The target is an HTH luxR-type domain-containing protein from Bacillales. Its site combines several helices with connecting loops and offers a mix of greasy side chains, exposed backbone and charged groups. The binder is a 70-residue minibinder.

Target sequence: MPHVQENSVRIVHHKGVHSVITQFATIHQLTNRESEIIGLIAMNGYSNKEIADHCNISEKTVKVHIDKIMVKAGTRSMRKLLATIICNSV

Starting binder: SERARLKFYLRFAKNARDYDKDILKDTIEEYKKEKKSKKKRKRLREIIRELKESIKLLEEFIAIAEKLLQ

Computed backbone of the complex, before any changes:
Amino acid sequence: MPHVQENSVRIVHHKGVHSVITQFATIHQLTNRESEIIGLIAMNGYSNKEIADHCNISEKTVKVHIDKIMVKAGTRSMRKLLATIICNSV
Amino acid sequence: SERARLKFYLRFAKNARDYDKDILKDTIEEYKKEKKSKKKRKRLREIIRELKESIKLLEEFIAIAEKLLQ
């Protein structure tokens, strides 16, 4: 029971975050790259440098994508953006 | 586990803080360069204030979380 319950909670939490990211991307009309980038931040905790390396693009380009995500989402803060995703992933 | 969940939020909070610090720096530079639009200067000041508040909250959470994980 504790084994199954703990694994289920972790699996549901990860699936919940992924599902919320997908819904967030649809609602705010994110491009595929924007969705990938916000997913890397919310799921993996990537910094701009880590995203740039992962996607093989410059950090400046990552910042441009994140600015577009924030405009579409109506927030000026990464904290607020990610709190919305994480809090709704349950 | 509760500890694993806290470690996840700590990594997330540190990255968000670092991101908001970078945005704050860029926003301050944009404010310094914007000399014409009073409306844009006012909006930039509001964004700067919000980012400073966000960073403060994140640093407070990070400090608490790190202490709990010791």
């Amino acid at each position: 029971m504790p084994h199954v319950q703990e694994n289920s909670v972790r699996i549901v939490h990860h699936k919940g975050v992924h599902s919320v990211i997908t819904q967030f991307a649809t609602i705010h009309q994110l491009t595929n790259r924007e969705s990938e980038i916000i997913g890397l931040i919310a799921m993996n905790g990537y910094s701009n440098k880590e995203i740039a390396d992962h996607c093989n693009i410059s950090e400046k380009t990552v910042k441009v994508h994140i600015d577009k995500i924030m405009v579409k989402a109506g927030t000026r803060s990464m904290r607020k953006l990610l709190a919305t995703i994480i809090c709704n992933s349950v | 586990s509760e500890r694993a969940r806290l470690k996840f939020y700590l990594r997330f909070a540190k990255n968000a803080r670092d991101y908001d610090k970078d945005i704050l720096k860029d926003t301050i530079e944009e404010y310094k360069k914007e000399k014409k639009s009073k409306k844009k200067r006012k909006r930039l000041r509001e964004i700067i204030r919000e980012l400073k508040e966000s960073i403060k909250l994140l640093e407070e959470f990070i400090a608490i979380a790190e202490k709990l994980l010791q």

At the start, the binder's first helix runs past the target's G45 loop and a hydrophobic patch around I66, M70 and M78. Its second helix faces the target's basic stretch from R76 to K80. Every structure and every effect on binding described here is computed, not measured. Each variant is built on the best design so far, the incumbent, and compared with it. Swaps always name binder residues.

Q: What comes of F12→D + R43→V + E50→N? The binder's F12 rests on target L82, its R43 has no steady partner, and its E50 forms a salt bridge with target K80.

A: A large predicted loss, so the starting design stays. The variant cannot be placed on the target with confidence. Putting a charge beside a leucine and removing a salt bridge could both hurt, but their effects cannot be separated.

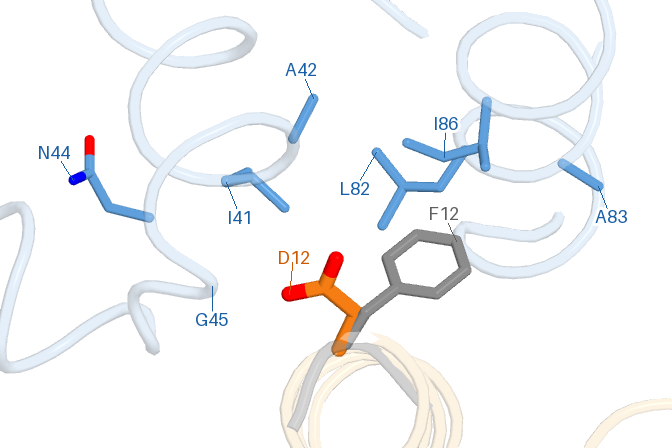
F12→D laid onto the earlier pose, with the old side chain gray, the new one orange, and target residues including I41, L82 and I86 blue. Each close-up shows one of several predicted models, with close polar atoms joined by dashes; the text goes by what most predictions agree on, which may be fewer bonds.

Q: Binder I47, on the second helix, leans against target R76. How does I47→H fare?

A: It brings a predicted gain and becomes the incumbent. Histidine keeps the packing and adds a hydrogen bond to the backbone of target R76, which an isoleucine side chain cannot make. That probably outweighs losses elsewhere, including the salt bridge to target K80.

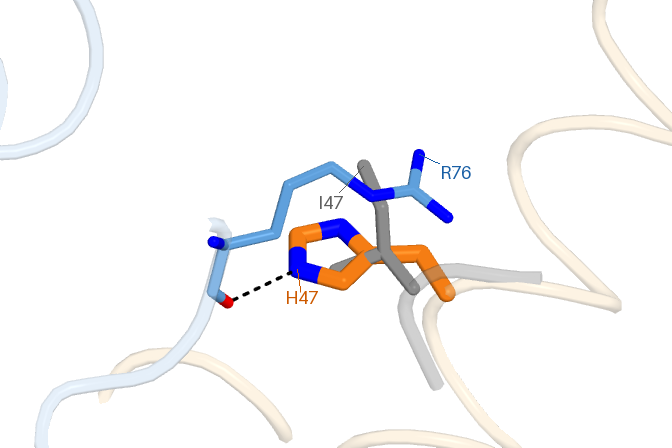
I47→H beside target R76.

Q: Binder Y19 now lies against target N48, I66 and M78, and hydrogen-bonds to target D67 and the K63 backbone. What does Y19→A do?

A: Predicted binding hardly moves, and the incumbent stays. Alanine reaches only target M78. Perhaps tyrosine's contacts only just repay the cost of taking its hydroxyl out of water.

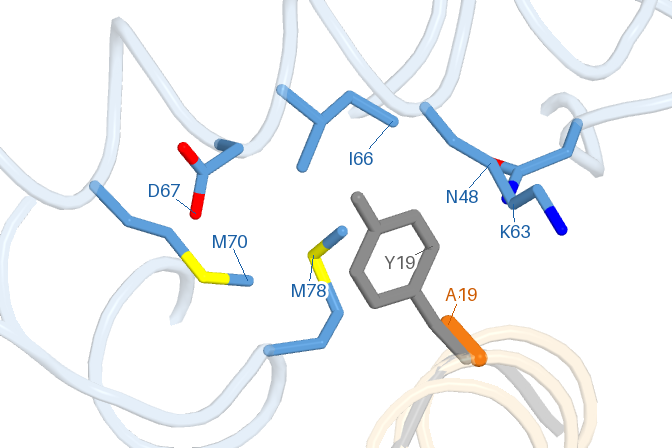
Y19→A among target N48, K63, I66, D67 and M78.

Q: What about F12→L + A16→F + Y19→N? Binder F12 touches target I41, A42 and G45, while binder A16 and Y19 both meet target M78.

A: The predicted loss is large. Leucine keeps only target G45, the new phenylalanine reaches target I41, M78 and L82, and asparagine hydrogen-bonds to target N48. Binder D20 loses its bond to the target's R79 backbone, possibly through crowding, though no one swap can be blamed.

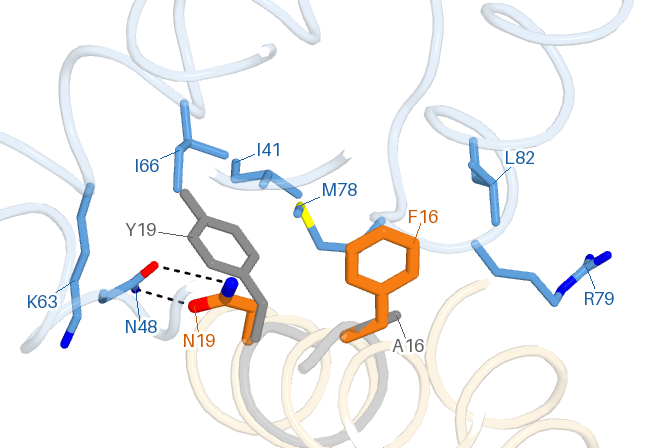
Y19→N and A16→F with target I41, N48, M78, R79 and L82.

Q: Y19→F keeps the ring next to target I66 and M78 but removes the hydroxyl that bonds to target K63 and D67. What follows?

A: A predicted gain, and F19 is carried forward. The binder shifts, and the ring settles among target I41, Y46, S47, N48, I66 and M78. With no hydroxyl to satisfy, it may be freer to nestle into this patch.

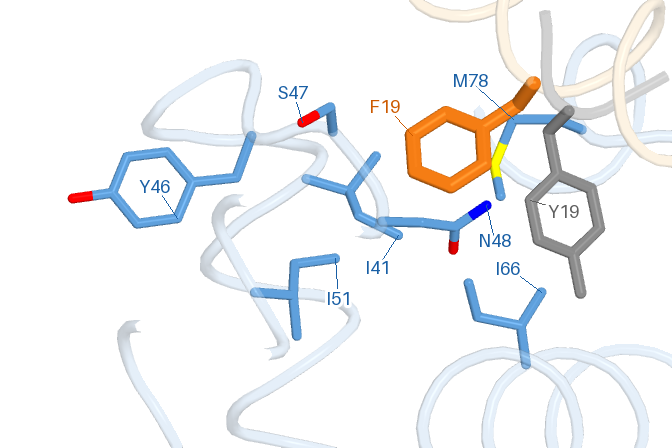
Y19→F among target I41, Y46, S47, N48, I66 and M78.

Q: Binder D20 sits against target S77 and M78 and hydrogen-bonds to the backbone of target M78 and R79. What happens with D20→T?

A: The result is a large predicted loss, with no reliable bound arrangement. Aspartate is well suited to capping the exposed backbone NH groups at the start of a helix, where these target residues lie. Threonine, shorter and uncharged, probably cannot do that job here.

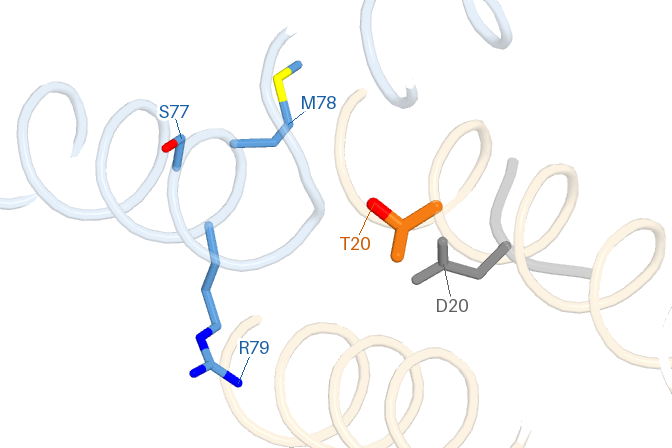
D20→T next to target S77, M78 and R79.

Q: How does R11→T + H47→E + S54→W turn out? Binder R11 grazes target M43, while binder H47 and S54 hydrogen-bond to the target's R76 backbone and R79, respectively.

A: It suffers a large predicted loss, and its placement becomes uncertain. Tryptophan may be too bulky for the serine's space, and the histidine's bond may be missed, but neither idea is tested alone.

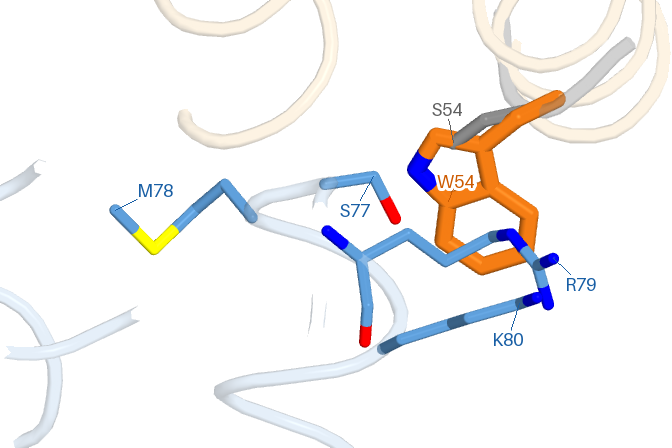
S54→W laid onto the earlier pose, near target S77, M78, R79 and K80.

Q: Binder F19 occupies the patch around target I41, I66 and M78. What is the effect of F19→N?

A: A predicted loss. The binder moves, and asparagine hydrogen-bonds to target N48 while retaining packing only with target M78. Since alanine was tolerated earlier, the trouble may be a polar amide in greasy surroundings more than small size.

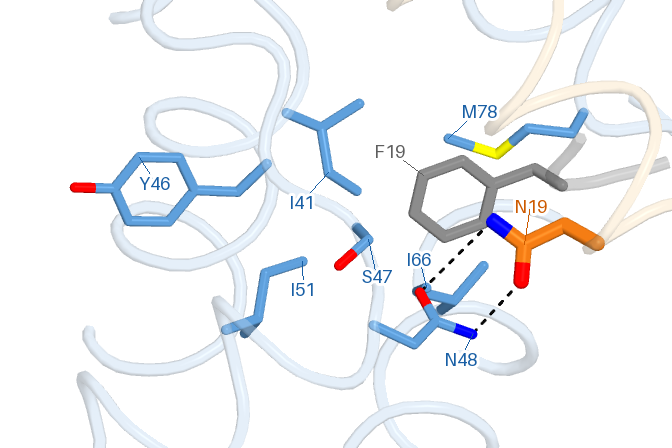
F19→N with target I41, N48, I66 and M78.

Q: And F19→Y + I23→M + L58→D? Binder F19 sits in that same patch, binder I23 touches target M70, and binder L58 lies along target R79.

A: Together they give a predicted gain, and all three enter the incumbent. Tyrosine stays in the patch and hydrogen-bonds to target N48, methionine makes only glancing contacts, and aspartate forms a salt bridge with target R79. The charge pairing is an appealing explanation, but no variant isolates it.

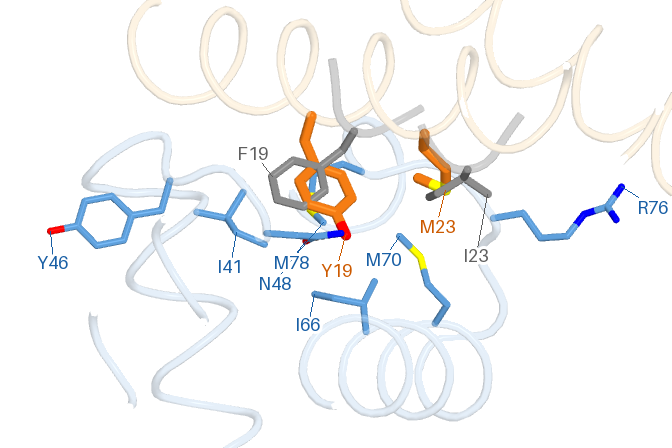
F19→Y and I23→M with target I41, N48, I66, M70 and M78.

Q: The binder's E50 now forms a salt bridge with target R76. Where does E50→Q lead?

A: To essentially no predicted change, so glutamate stays. Glutamine only brushes target R76, but binder H47 gains a hydrogen bond to that arginine, which may compensate.

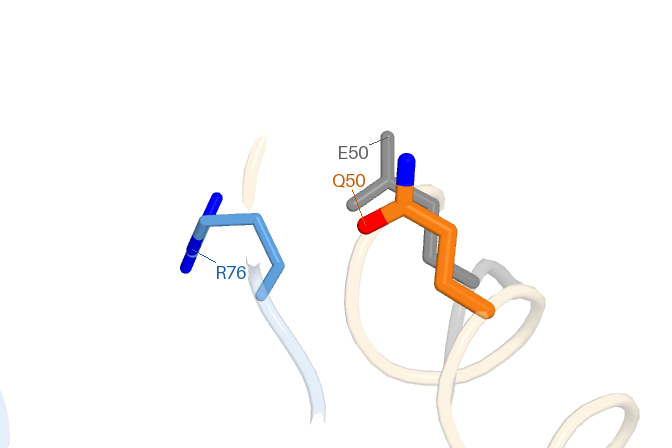
Binder E50→Q beside target R76.

Q: Binder Y19 contacts target I41, I66 and M78 and hydrogen-bonds to target N48. How does Y19→M compare?

A: It comes out as a predicted loss. Methionine keeps target I41 and M78 but gives up N48 and I66. A flexible chain may fit less well than a ring, though lost contacts cannot be the whole story, given alanine's result in an earlier incumbent.

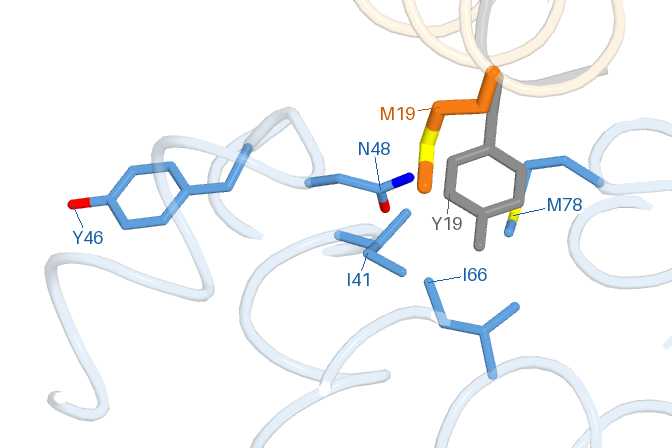
Y19→M among target I41, Y46, N48, I66 and M78.

Q: Binder S54 hydrogen-bonds to target S77 and touches target R79. What does S54→Q bring?

A: The prediction is about level, and serine stays. Glutamine spreads across target S77, R79 and K80 and bonds to R79 instead. Exchanging hydrogen-bond partners may simply be an even trade.

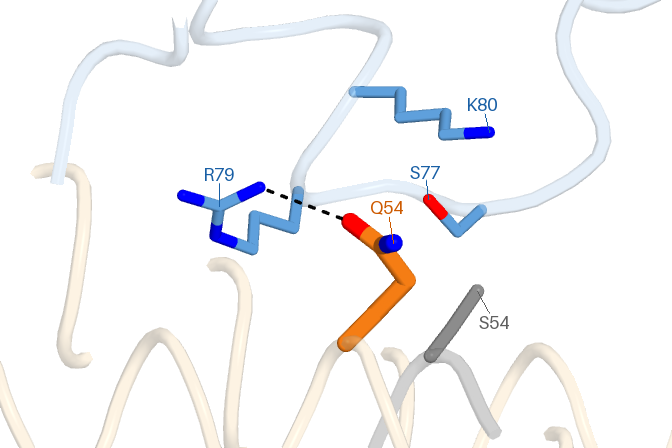
S54→Q with target S77, R79 and K80.

Q: Binder F12 now nestles among target V17, A42, L82 and I86. What happens with F12→Y?

A: Neither a predicted gain nor a loss, so the incumbent holds. In a shifted pose, tyrosine meets target A42 and G45 and hydrogen-bonds to the A42 backbone. The polar contact plausibly offsets the greasy ones given up.

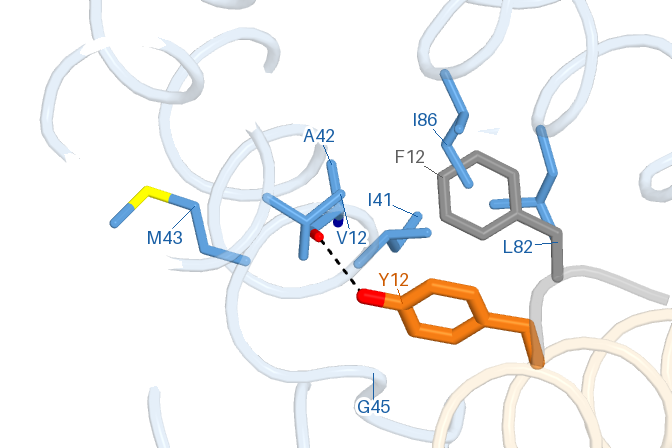
F12→Y near target A42, G45, L82 and I86.

Q: What of Y19→N + R43→E + L57→I? Binder Y19 fills the hydrophobic patch, binder R43 skims target R76, and binder L57 rests on target R79.

A: This combination is a predicted loss. The pose shifts, and asparagine bonds to target N48 but loses target I41 and I66, while the other two positions keep their partners. Asparagine is a reasonable suspect given its earlier showing alone, but the other swaps may contribute.

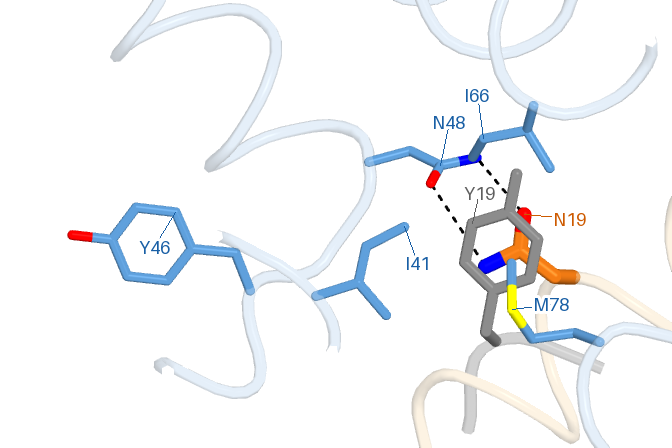
Y19→N with target I41, Y46, N48, I66 and M78.

Q: Binder R43, on the second helix, only just reaches target R76. How does R43→P fare?

A: Predicted binding is much the same, and arginine stays. The pose shifts, with proline just as marginal a contact. Proline often disrupts helices, so the tolerance may reflect this position's place at the edge of the interface.

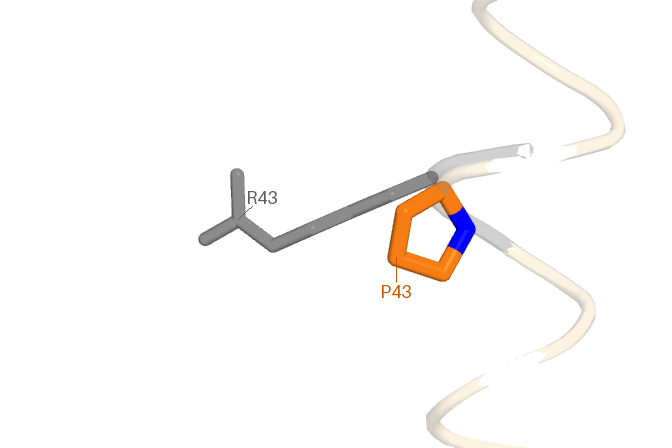
R43→P with the old binder laid onto the new pose and no target residue close enough to draw.

Q: Binder L57 lies against target R79. What does L57→V do?

A: It produces a predicted loss. Valine still touches target R79, so the local contacts do not explain the result. Its shorter reach or weaker preference for helices could be responsible.

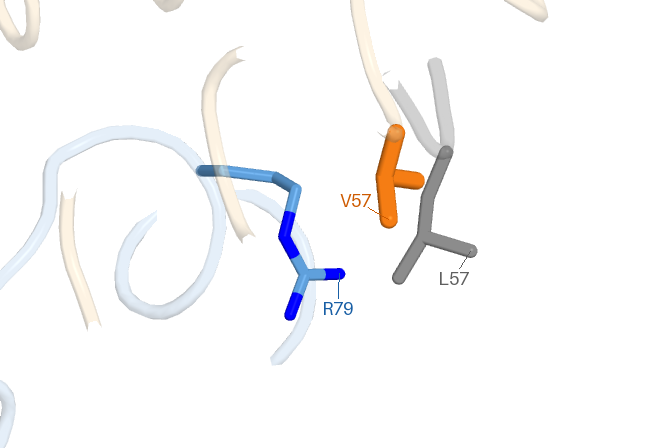
L57→V beside target R79.

Q: Binder F8, early in the first helix, touches target H13 and V17. What follows from F8→L?

A: No real predicted change, and the swap is not kept. The binder shifts, leaving leucine in light contact with target M43, N44 and G45. New bonds from binder N15 to the backbone of target G45 and Y46 may make up for the lost packing.

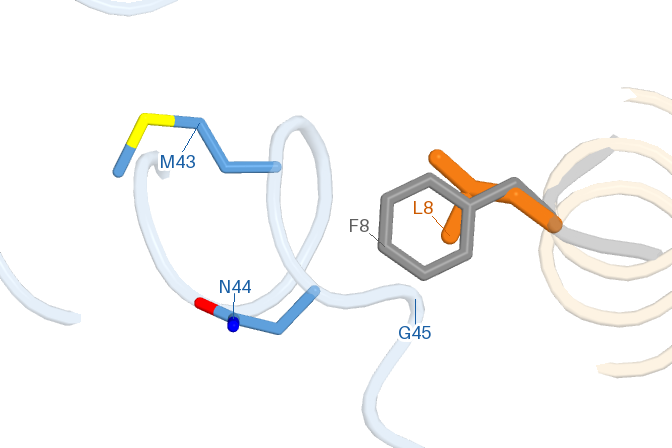
F8→L near target M43, N44 and G45, with the old binder laid onto the new pose.

Q: How about A16→Y + Y19→V + D20→Q? All three binder residues touch target M78, and D20 also bonds to the backbone of target M78 and R79.

A: A large loss is predicted, and no trustworthy pose emerges. Losing the aspartate may be enough, as the threonine variant suggests, although added bulk at binder position 16 and the missing ring could also matter.

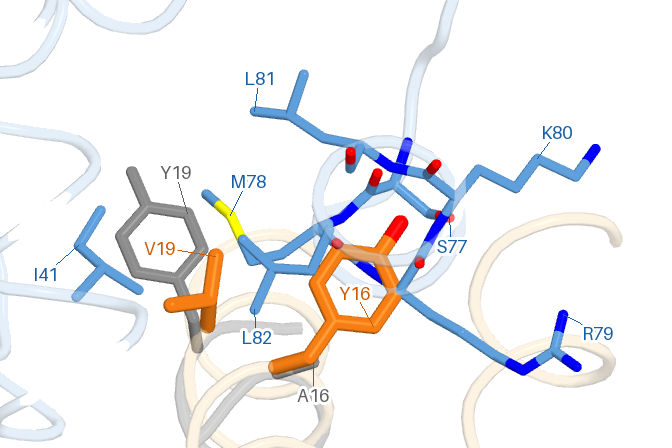
Y19→V and A16→Y laid onto the earlier pose, near target I41, M78, R79 and L82.

Q: Binder F12 still contacts target V17, A42, L82 and I86. What does F12→L do on its own?

A: It yields a predicted gain and becomes the incumbent. Leucine only brushes target I41, A42, G45 and L82, but the binder shifts and its F8 settles onto target M43, N44 and G45. The benefit may come from that reseating. The same swap appeared in an earlier losing trio, which shows how little a combined result says about each member.

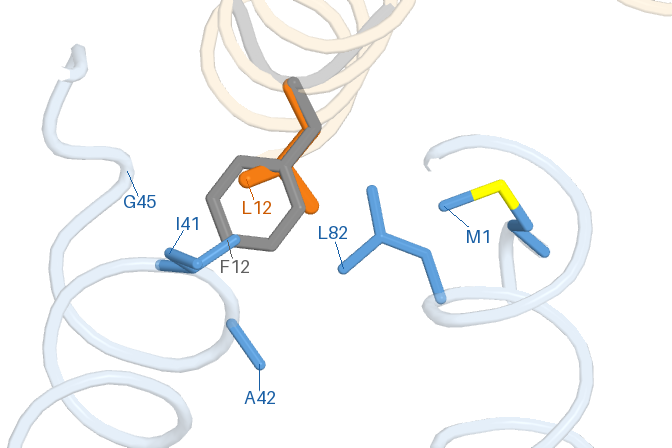
F12→L near target I41, A42, G45 and L82, with the old binder laid onto the new pose.

That variant is the best overall, a large predicted gain over the start. It carries F12→L + I23→M + I47→H + L58→D, with position 19 back at its original tyrosine, and its interface is modelled with confidence.

Final binder: SERARLKFYLRLAKNARDYDKDMLKDTIEEYKKEKKSKKKRKRLREHIRELKESIKLDEEFIAIAEKLLQ

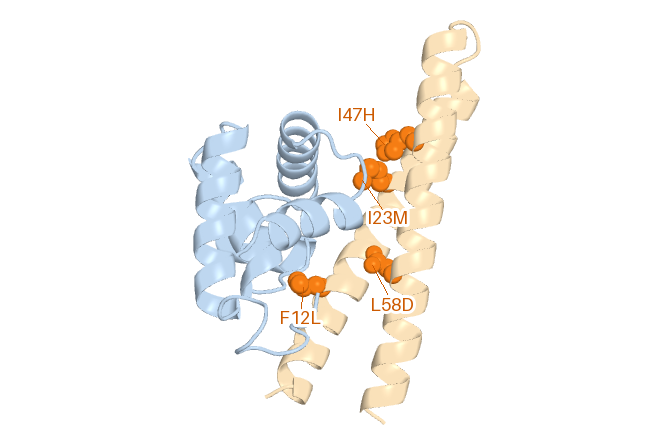
The final complex, with the target pale blue, the binder pale orange and side chains that differ from the start as orange spheres.

On the binder's first helix, the predictions favor an aspartate at position 20 to hold the backbone of target M78 and R79. At binder position 19 they favor phenylalanine or tyrosine against target I66 and M78, although alanine is tolerated in one setting. In the best design, leucine at 12 and alanine at 16 accompany a pose in which binder F8, R11 and N15 engage the target's G45 loop.

On the second helix, they favor partners for the target's arginines: histidine at 47 for the backbone of target R76, and leucine at 57 against target R79. Aspartate at 58 pairs with that same R79, though its support comes only from a combined swap. Binder positions 43, 50 and 54 each accept the single swap tried there.

The predictions argue against replacing binder D20, putting asparagine or methionine at 19, or shortening 57 to valine. A charge at 12 and bulky rings at 16 or 54 also deserve caution, though they appear only in combinations with large predicted losses.